# Antibody substitutions against a bacterial transcriptional regulator

The target is a bacterial transcriptional regulator: MTGSAVSKRIGKRIRQIRGGKSISQEDLAGDAGLNRAYVGYIERGERNPSTETLARIAKALKVPLQKLFE

The starting antibody Fv, with heavy (HC) and light (LC) chains each numbered sequentially: VH: EVKLVESGGGLVAPGGSLKLSCAASGFTFSTYQMSWVRQTPEKRLEWVAYINDDSDDIYYPDTVKGRFTISRDNAKNTLYLQMSSLKSEDTAIYYCIRFKNSLDYWGQGTTLTVSS VL: DVLMTQTPLSLPVSLGDQASISCRSSQTLKDDDGKIYLEWYLQKPGQSPKLLIYRVSNRYSGVPDRFSGSGSGTDFTLKISRVEAEDLGVYYCFQYLEYPFTFGGGTKLEIK

Here is the predicted structure of the unmutated complex.
């Protein structure tokens, strides 16, 4: 599939996991060492984060990195 | 005590280049995101660069994109701003700023003057 | 870009007065979680700016309780209940909802 579709799917998954744990974008960003606006862009599929950035997000969400691709 | 000390400002001709430095102490520099903000002679504040703690997330507004480069050396606790193709509109006091959810500590600033 | 408009540009006061400074954004500063990303900074004469208020109404560490922030949507207010000499300077609002992060033009609080 396209990179845009993959980015949107990953972003949606991040938002779902974060929402299920009642974690705000601001808290996720702070724990991941990212600014909140960038987390917002990632969740909406407006940015293509590196694997390293996704790993930091997964760590902050306390899930395995693979969860973000499901 | 948190300290951010900028240096490297000066007088530069239009089209010139200059590199600013910011020495950090009193906090764990490597865990903080950093920014540069400038204050024009008219006292307007403009955010000009952002870098996260490990340099894998960097942002510039269009006014400086392609001309300015933010970087950091976490081993030396130092933030940098490399500026090129300088214009008179770049004349300002440049502040080095610690960022973690907010711009919560500003250095004293270093002045760049771009004049022919 | 999000335009931040401050009024007034200059606010002359007597010590002990209440002061009110207004900031308006060209679009909402609310994120998907309902949080609003508006801050206030004070730059005293000869100093660099310092953070006063984050997320509309939260005082940063060491900021006196005579400072209070409020607002929602696109309209925000900083109030100082009793102005002291140390409060004089230029106040800036700042949005960090989206890139580029932008400041208001400033409001100078000065003695009549």
């Amino acid at each position: 599939m396209t990179g845009s579709a993959v980015s949107k799917r990953i972003g949606k998954r991040i938002r779902q996991i974060r929402g299920g744990k009642s974690i705000s974008q601001e808290d996720l960003a702070g724990d991941a060492g990212l600014n909140r606006a960038y987390v917002g862009y990632i969740e909406r599929g407006e940015r293509n984060p590196s694997t390293e950035t996704l790993a930091r997000i997964a760590k902050a969400l306390k899930v395995p990195l693979q969860k973000l691709f499901e | 005590e948190v300290k951010l000390v900028e240096s490297g400002g000066g007088l530069v001709a239009p089209g010139g280049s200059l590199k600013l430095s910011c020495a950090a102490s009193g906090f764990t520099f490597s865990t903080y995101q950093m920014s540069w903000v400038r204050q024009t002679p008219e006292k307007r504040l403009e955010w000009v660069a952002y870098i996260n703690d490990d340099s894998d997330d960097i942002y510039y507004p269009d006014t400086v994109k392609g001309r300015f480069t933010i970087s950091r050396d976490n081993a030396k606790n130092t933030l940098y701003l490399q500026m090129s193709s300088l214009k008179s509109e770049d004349t300002a006091i440049y502040y080095c700023i610690r960022f973690k959810n907010s711009l919560d500590y500003w250095g004293q600033g270093t002045t760049l003057t771009v004049s022919s | 870009d999000v335009l931040m408009t401050q009024t007034p540009l200059s606010l002359p006061v007597s010590l002990g007065d209440q002061a009110s400074i207004s900031c308006r954004s060209s679009q909402t500063l609310k994120d998907d979680d309902g949080k609003i990303y508006l801050e206030w900074y004070l730059q005293k004469p000869g100093q660099s700016p310092k953070l006063l208020i984050y997320r509309v109404s939260n005082r940063y560490s060491g900021v006196p309780d005579r400072f209070s922030g409020s607002g929602s949507g696109t309209d925000f207010t900083l109030k100082i209940s009793r102005v002291e000499a140390e409060d004089l300077g230029v106040y800036y609002c700042f949005q960090y909802l989206e890139y580029p992060f932008t400041f208001g033009g400033g409001t100078k609080l000065e003695i009549k």

All structures and outcomes here are computed, not measured, so real binding may differ.

## HC N52R and D53L

What do arginine and leucine do in CDR-H2?

Result: Computed binding goes down sharply. HC Asp53 gives up its salt bridge to target Arg56, and HC Arg52 may bring a repelling charge nearby. With no reliable pose for the mutant, this remains inference.

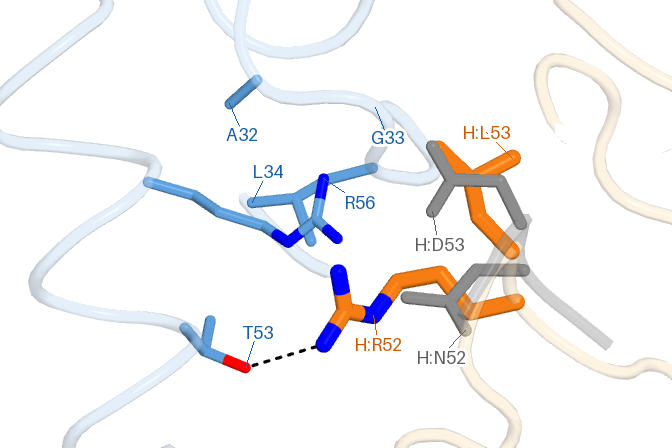
HC N52R and D53L near target Gly33, Leu34 and Arg56, with old side chains gray, new ones orange and target residues blue. In every panel, a dashed line is a polar contact in that particular model; the text follows the consensus of the predictions, so the two can differ.

## LC D31G, D33S and L97M

How does the light chain take two fewer acids and a methionine?

Result: The mutant scores far below the parent sequence, and its placement is uncertain. Serine cannot reproduce the salt bridge from LC Asp33 to target Arg18, a plausible cost. LC Asp31 was marginal, and LC Leu97 bonded to target Arg36 through its backbone.

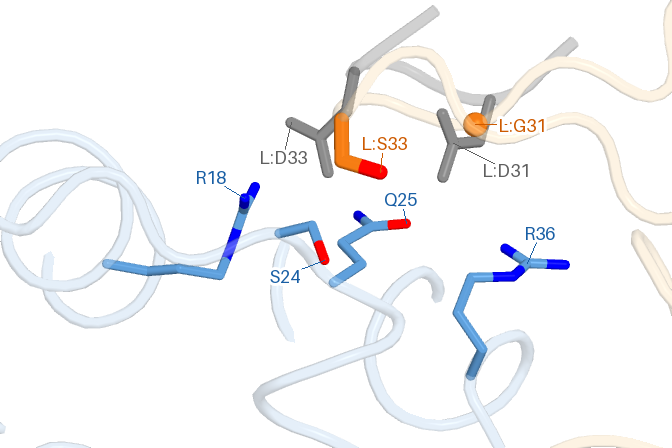
LC D33S and D31G on the parent pose, near target Arg18, Gln25 and Arg36.

## HC D56A, HC D57S and LC D32N

What if aspartates on both chains turn neutral?

Result: Predicted binding is greatly reduced, leaving no dependable pose. HC Asp56 paired with target Arg56, LC Asp32 paired with target Arg15, and HC Asp57 lay against target Tyr38. Lost charge attraction is a likely cause.

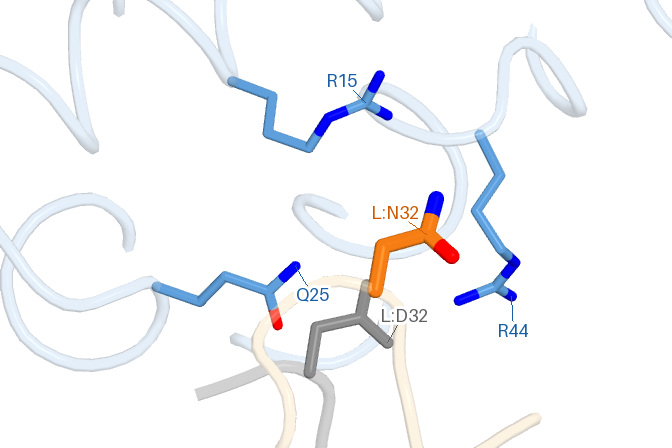
LC D32N beside target Arg15, Gln25 and Arg44.

## HC D54Y and LC Y37R

How does a tyrosine in CDR-H2 combine with an arginine in CDR-L1?

Result: This mutant ranks higher and becomes the parent sequence. HC Tyr54 trades a salt bridge with target Arg56 for packing against that residue and Gly33. LC Arg37 forms a salt bridge with target Glu26, where tyrosine only packed.

It also sits near the like charge of target Arg36, which a new salt bridge from LC Asp31 may offset. HC Asp53 loses its bridge to target Arg56, so that pairing appears dispensable.

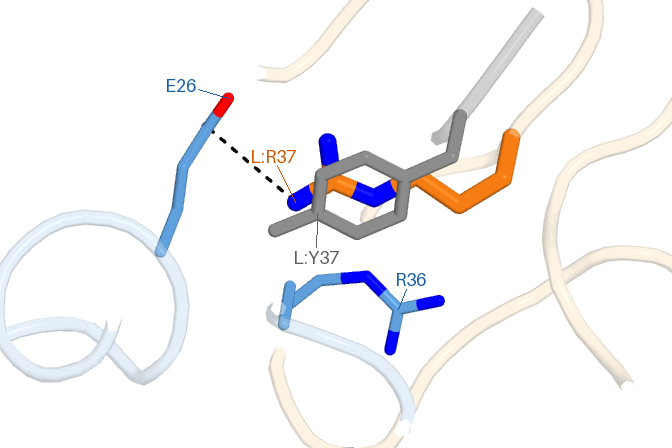
LC Y37R with target Glu26 and Arg36.

## LC D31E and Y96L

What follows from a longer acid in CDR-L1 and a leucine in CDR-L3?

Result: The predicted effect is negative. LC Glu31 reaches target Arg44 as well as Arg36, and LC Leu96 keeps the backbone bond to Arg36. However, LC Asp32 loses target Gln25, and LC Asp33 comes near the like charge of target Glu26. These shifts may outweigh the added bridge.

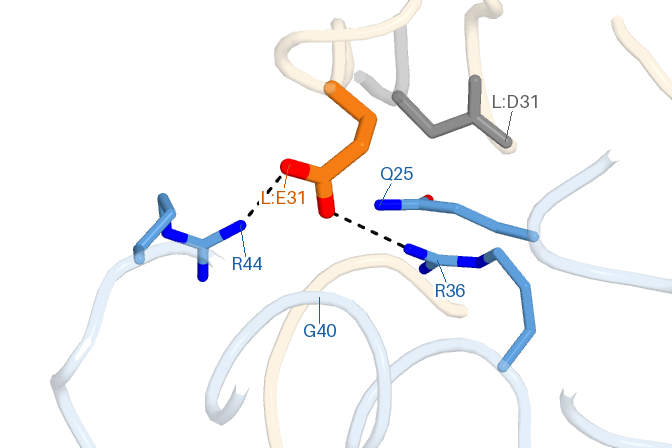
LC D31E among target Gln25, Arg36 and Arg44.

## LC D33W and F101L

What happens when CDR-L1 gains an aromatic ring and CDR-L3 loses one?

Result: The mutant ranks far lower and cannot be placed reliably. Tryptophan lacks the charge that paired LC Asp33 with target Arg18, while leucine may cover target Ala37 less well than LC Phe101 did.

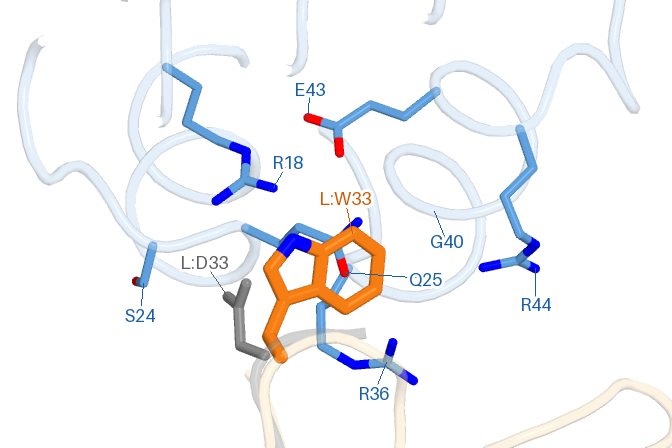
LC D33W on the parent pose, near target Arg18, Gln25 and Glu43.

## HC D53N and LC K35R

Do these two conservative substitutions matter?

Result: Predicted binding is improved, and both carry forward. LC Lys35 had no stable contact in the parent sequence, whereas arginine bridges to target Glu26, perhaps helped by its broad guanidinium group. HC Asn53 rests against target Gly33 as aspartate did.

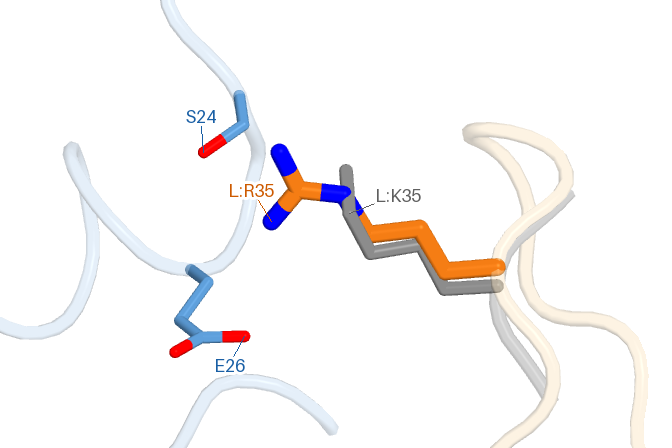
LC K35R near target Ser24 and Glu26.

## HC D56S and LC E98H

How does replacing an acid on each chain play out?

Result: Computed binding drops steeply, with no trustworthy pose. LC Glu98 only grazed target Tyr41, so suspicion falls on losing the salt bridge between HC Asp56 and target Arg56.

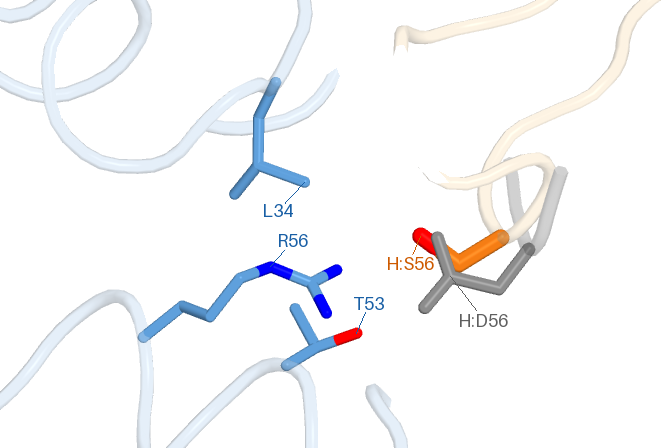
HC D56S on the parent pose, with target Leu34, Thr53 and Arg56.

## HC F99Y, LC V56A and LC Y96K

What comes of altering CDR-H3, CDR-L2 and CDR-L3 together?

Result: The mutant scores above the parent sequence and replaces it. The contacts do not explain why. HC position 99 still just brushes target Asn35, LC position 56 still lacks a lasting contact, and LC Lys96 retains the backbone bond to target Arg36.

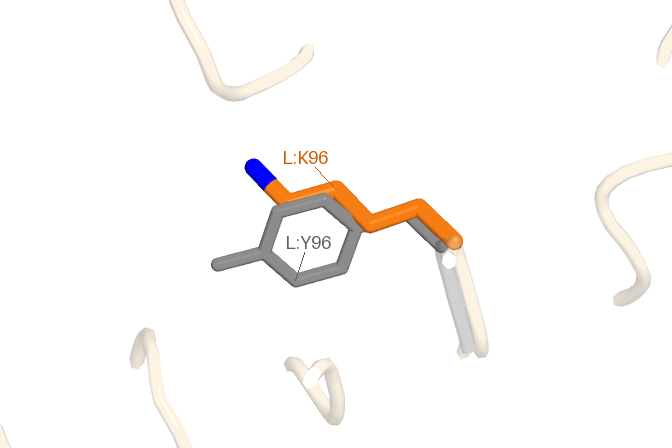
LC Y96K, with no target residue close enough to draw.

## HC Y50G, HC D57F and LC D31N

What if CDR-H2 loses one ring and gains another while CDR-L1 sheds a charge?

Result: The predicted effect is strongly negative, and the pose is unresolved. HC Tyr50 and HC Asp57 both hydrogen-bonded to the backbone of target Asn35, which neither replacement can do through a side chain. LC Asn31 also lacks the charge to pair with target Arg36.

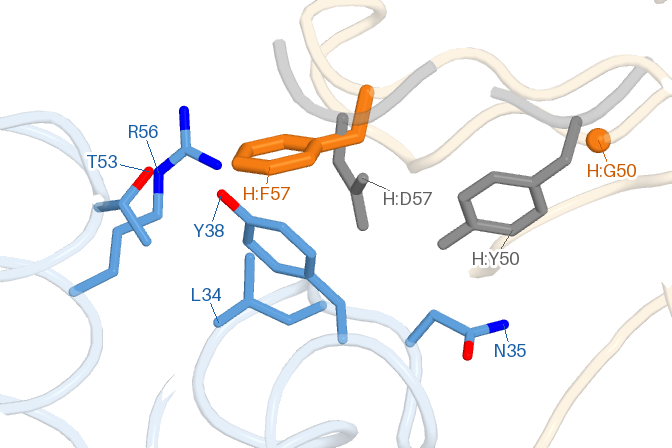
HC D57F and Y50G near target Asn35, Tyr38 and Arg56.

## HC D57Y and LC D33Y

How do tyrosines fare in place of these aspartates?

Result: This mutant ranks much lower, without a credible pose. LC position 33 loses the charge that engaged target Arg18, and a ring at HC position 57 may fit poorly beside target Asn35 and Tyr38.

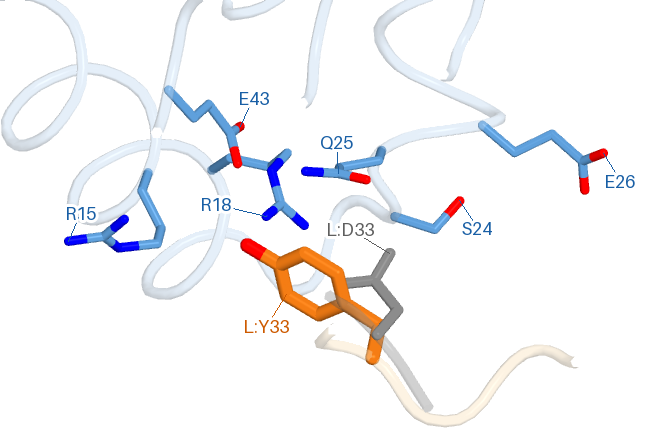
LC D33Y on the parent pose, near target Arg18, Gln25 and Glu26.

## HC N53Y and Y54S

What does moving the CDR-H2 tyrosine back one position do?

Result: Computed binding goes down. HC Tyr53 packs against target Leu34, Glu52 and Arg56 and hydrogen-bonds to target Thr53 and Arg56, while HC Ser54 gives up packing on Arg56. The ring may be better placed at 54, though the contacts alone would not suggest a loss.

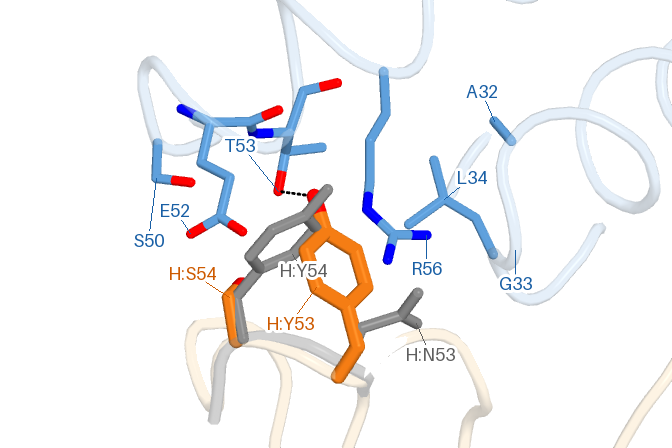
HC N53Y and Y54S near target Glu52, Thr53 and Arg56, with the parent binder overlaid on the new pose.

## HC Y50N and LC D33N

What is the effect of asparagine at both sites?

Result: Predicted binding is much reduced. HC Asn50 loses the tyrosine's packing and hydrogen bond at target Asn35. LC Asn33 still bonds to the backbone of target Gln25 but forfeits the Arg18 salt bridge, suggesting that shape cannot substitute for charge.

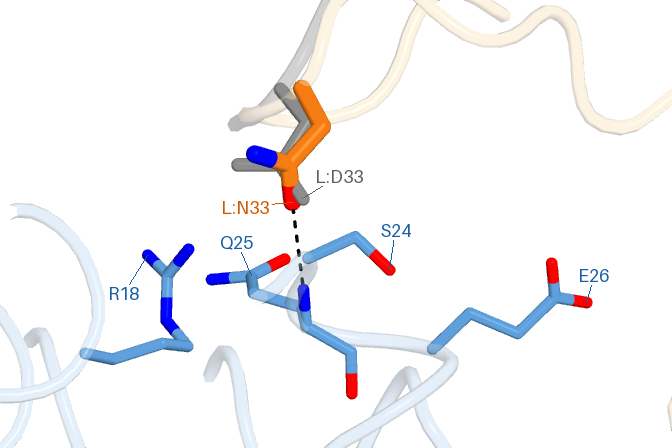
LC D33N with target Arg18, Ser24 and Gln25.

## LC D33S and R35F

What happens when CDR-L1 gives up a pair of opposite charges?

Result: The mutant scores far below the parent sequence. LC Ser33 keeps the backbone bond to target Gln25 but loses Arg18, and LC Phe35 loses target Glu26. A new bridge from LC Asp32 to target Arg15 apparently cannot compensate.

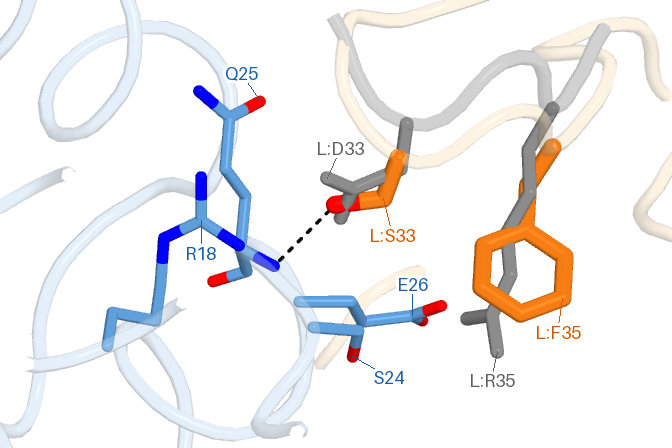
LC D33S and R35F near target Arg18, Ser24 and Glu26.

## HC N52S and N53T

How do small hydroxyl side chains compare with these CDR-H2 asparagines?

Result: Computed binding goes up, and both substitutions are kept. HC Ser52 surrenders a hydrogen bond to target Gly33, but HC Thr53 packs there and bonds to its backbone. HC Gln33 also gains contacts along target Gly33, Leu34 and Asn35, suggesting a closer fit to this loop.

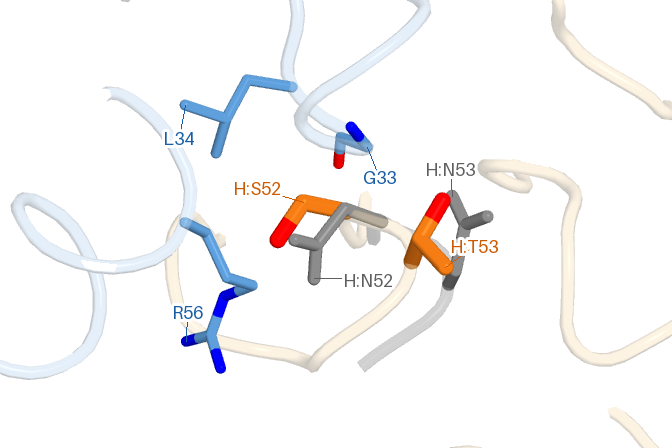
HC N52S and N53T beside target Gly33, Leu34 and Arg56.

## What the predictions favor

That last mutant is the best overall, ranking far above the start with a confidently predicted interface: VH: EVKLVESGGGLVAPGGSLKLSCAASGFTFSTYQMSWVRQTPEKRLEWVAYISTYSDDIYYPDTVKGRFTISRDNAKNTLYLQMSSLKSEDTAIYYCIRYKNSLDYWGQGTTLTVSS VL: DVLMTQTPLSLPVSLGDQASISCRSSQTLKDDDGRIRLEWYLQKPGQSPKLLIYRASNRYSGVPDRFSGSGSGTDFTLKISRVEAEDLGVYYCFQKLEYPFTFGGGTKLEIK

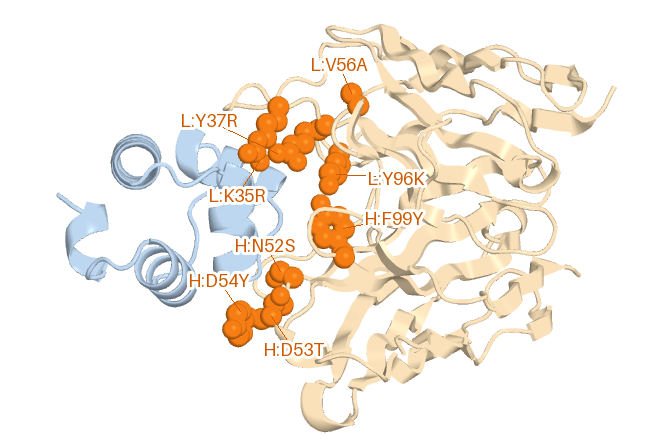
The final complex, with the target pale blue, the binder pale orange and side chains that differ from the start as orange spheres.

Substitutions always came in groups, so the preference at any one position is an inference.

The predictions favor matched charges: aspartates at LC 33 for target Arg18, LC 31 for target Arg36 and HC 56 for target Arg56, with arginines at LC 35 and 37 for target Glu26. LC Asp32 pairs with target Arg44 in the final model.

The target's Gly33 to Asn35 loop suits hydrogen-bonding partners: HC Gln33, HC Tyr50 and a compact HC Thr53 beside HC Ser52. Rings supply packing, with HC Tyr54 on target Arg56, LC Tyr99 on target Ala37 and Tyr41, and LC Phe101 on target Asn35 and Ala37. LC positions 96 and 97 hold target Arg36 through their backbones.

The predictions argue against neutralizing LC Asp33 or HC Asp56, shrinking HC Tyr50, or replacing HC Asp57 or LC Asp31, since every mutant that does so ranks lower. They also caution against choosing a substitution merely because it adds contacts.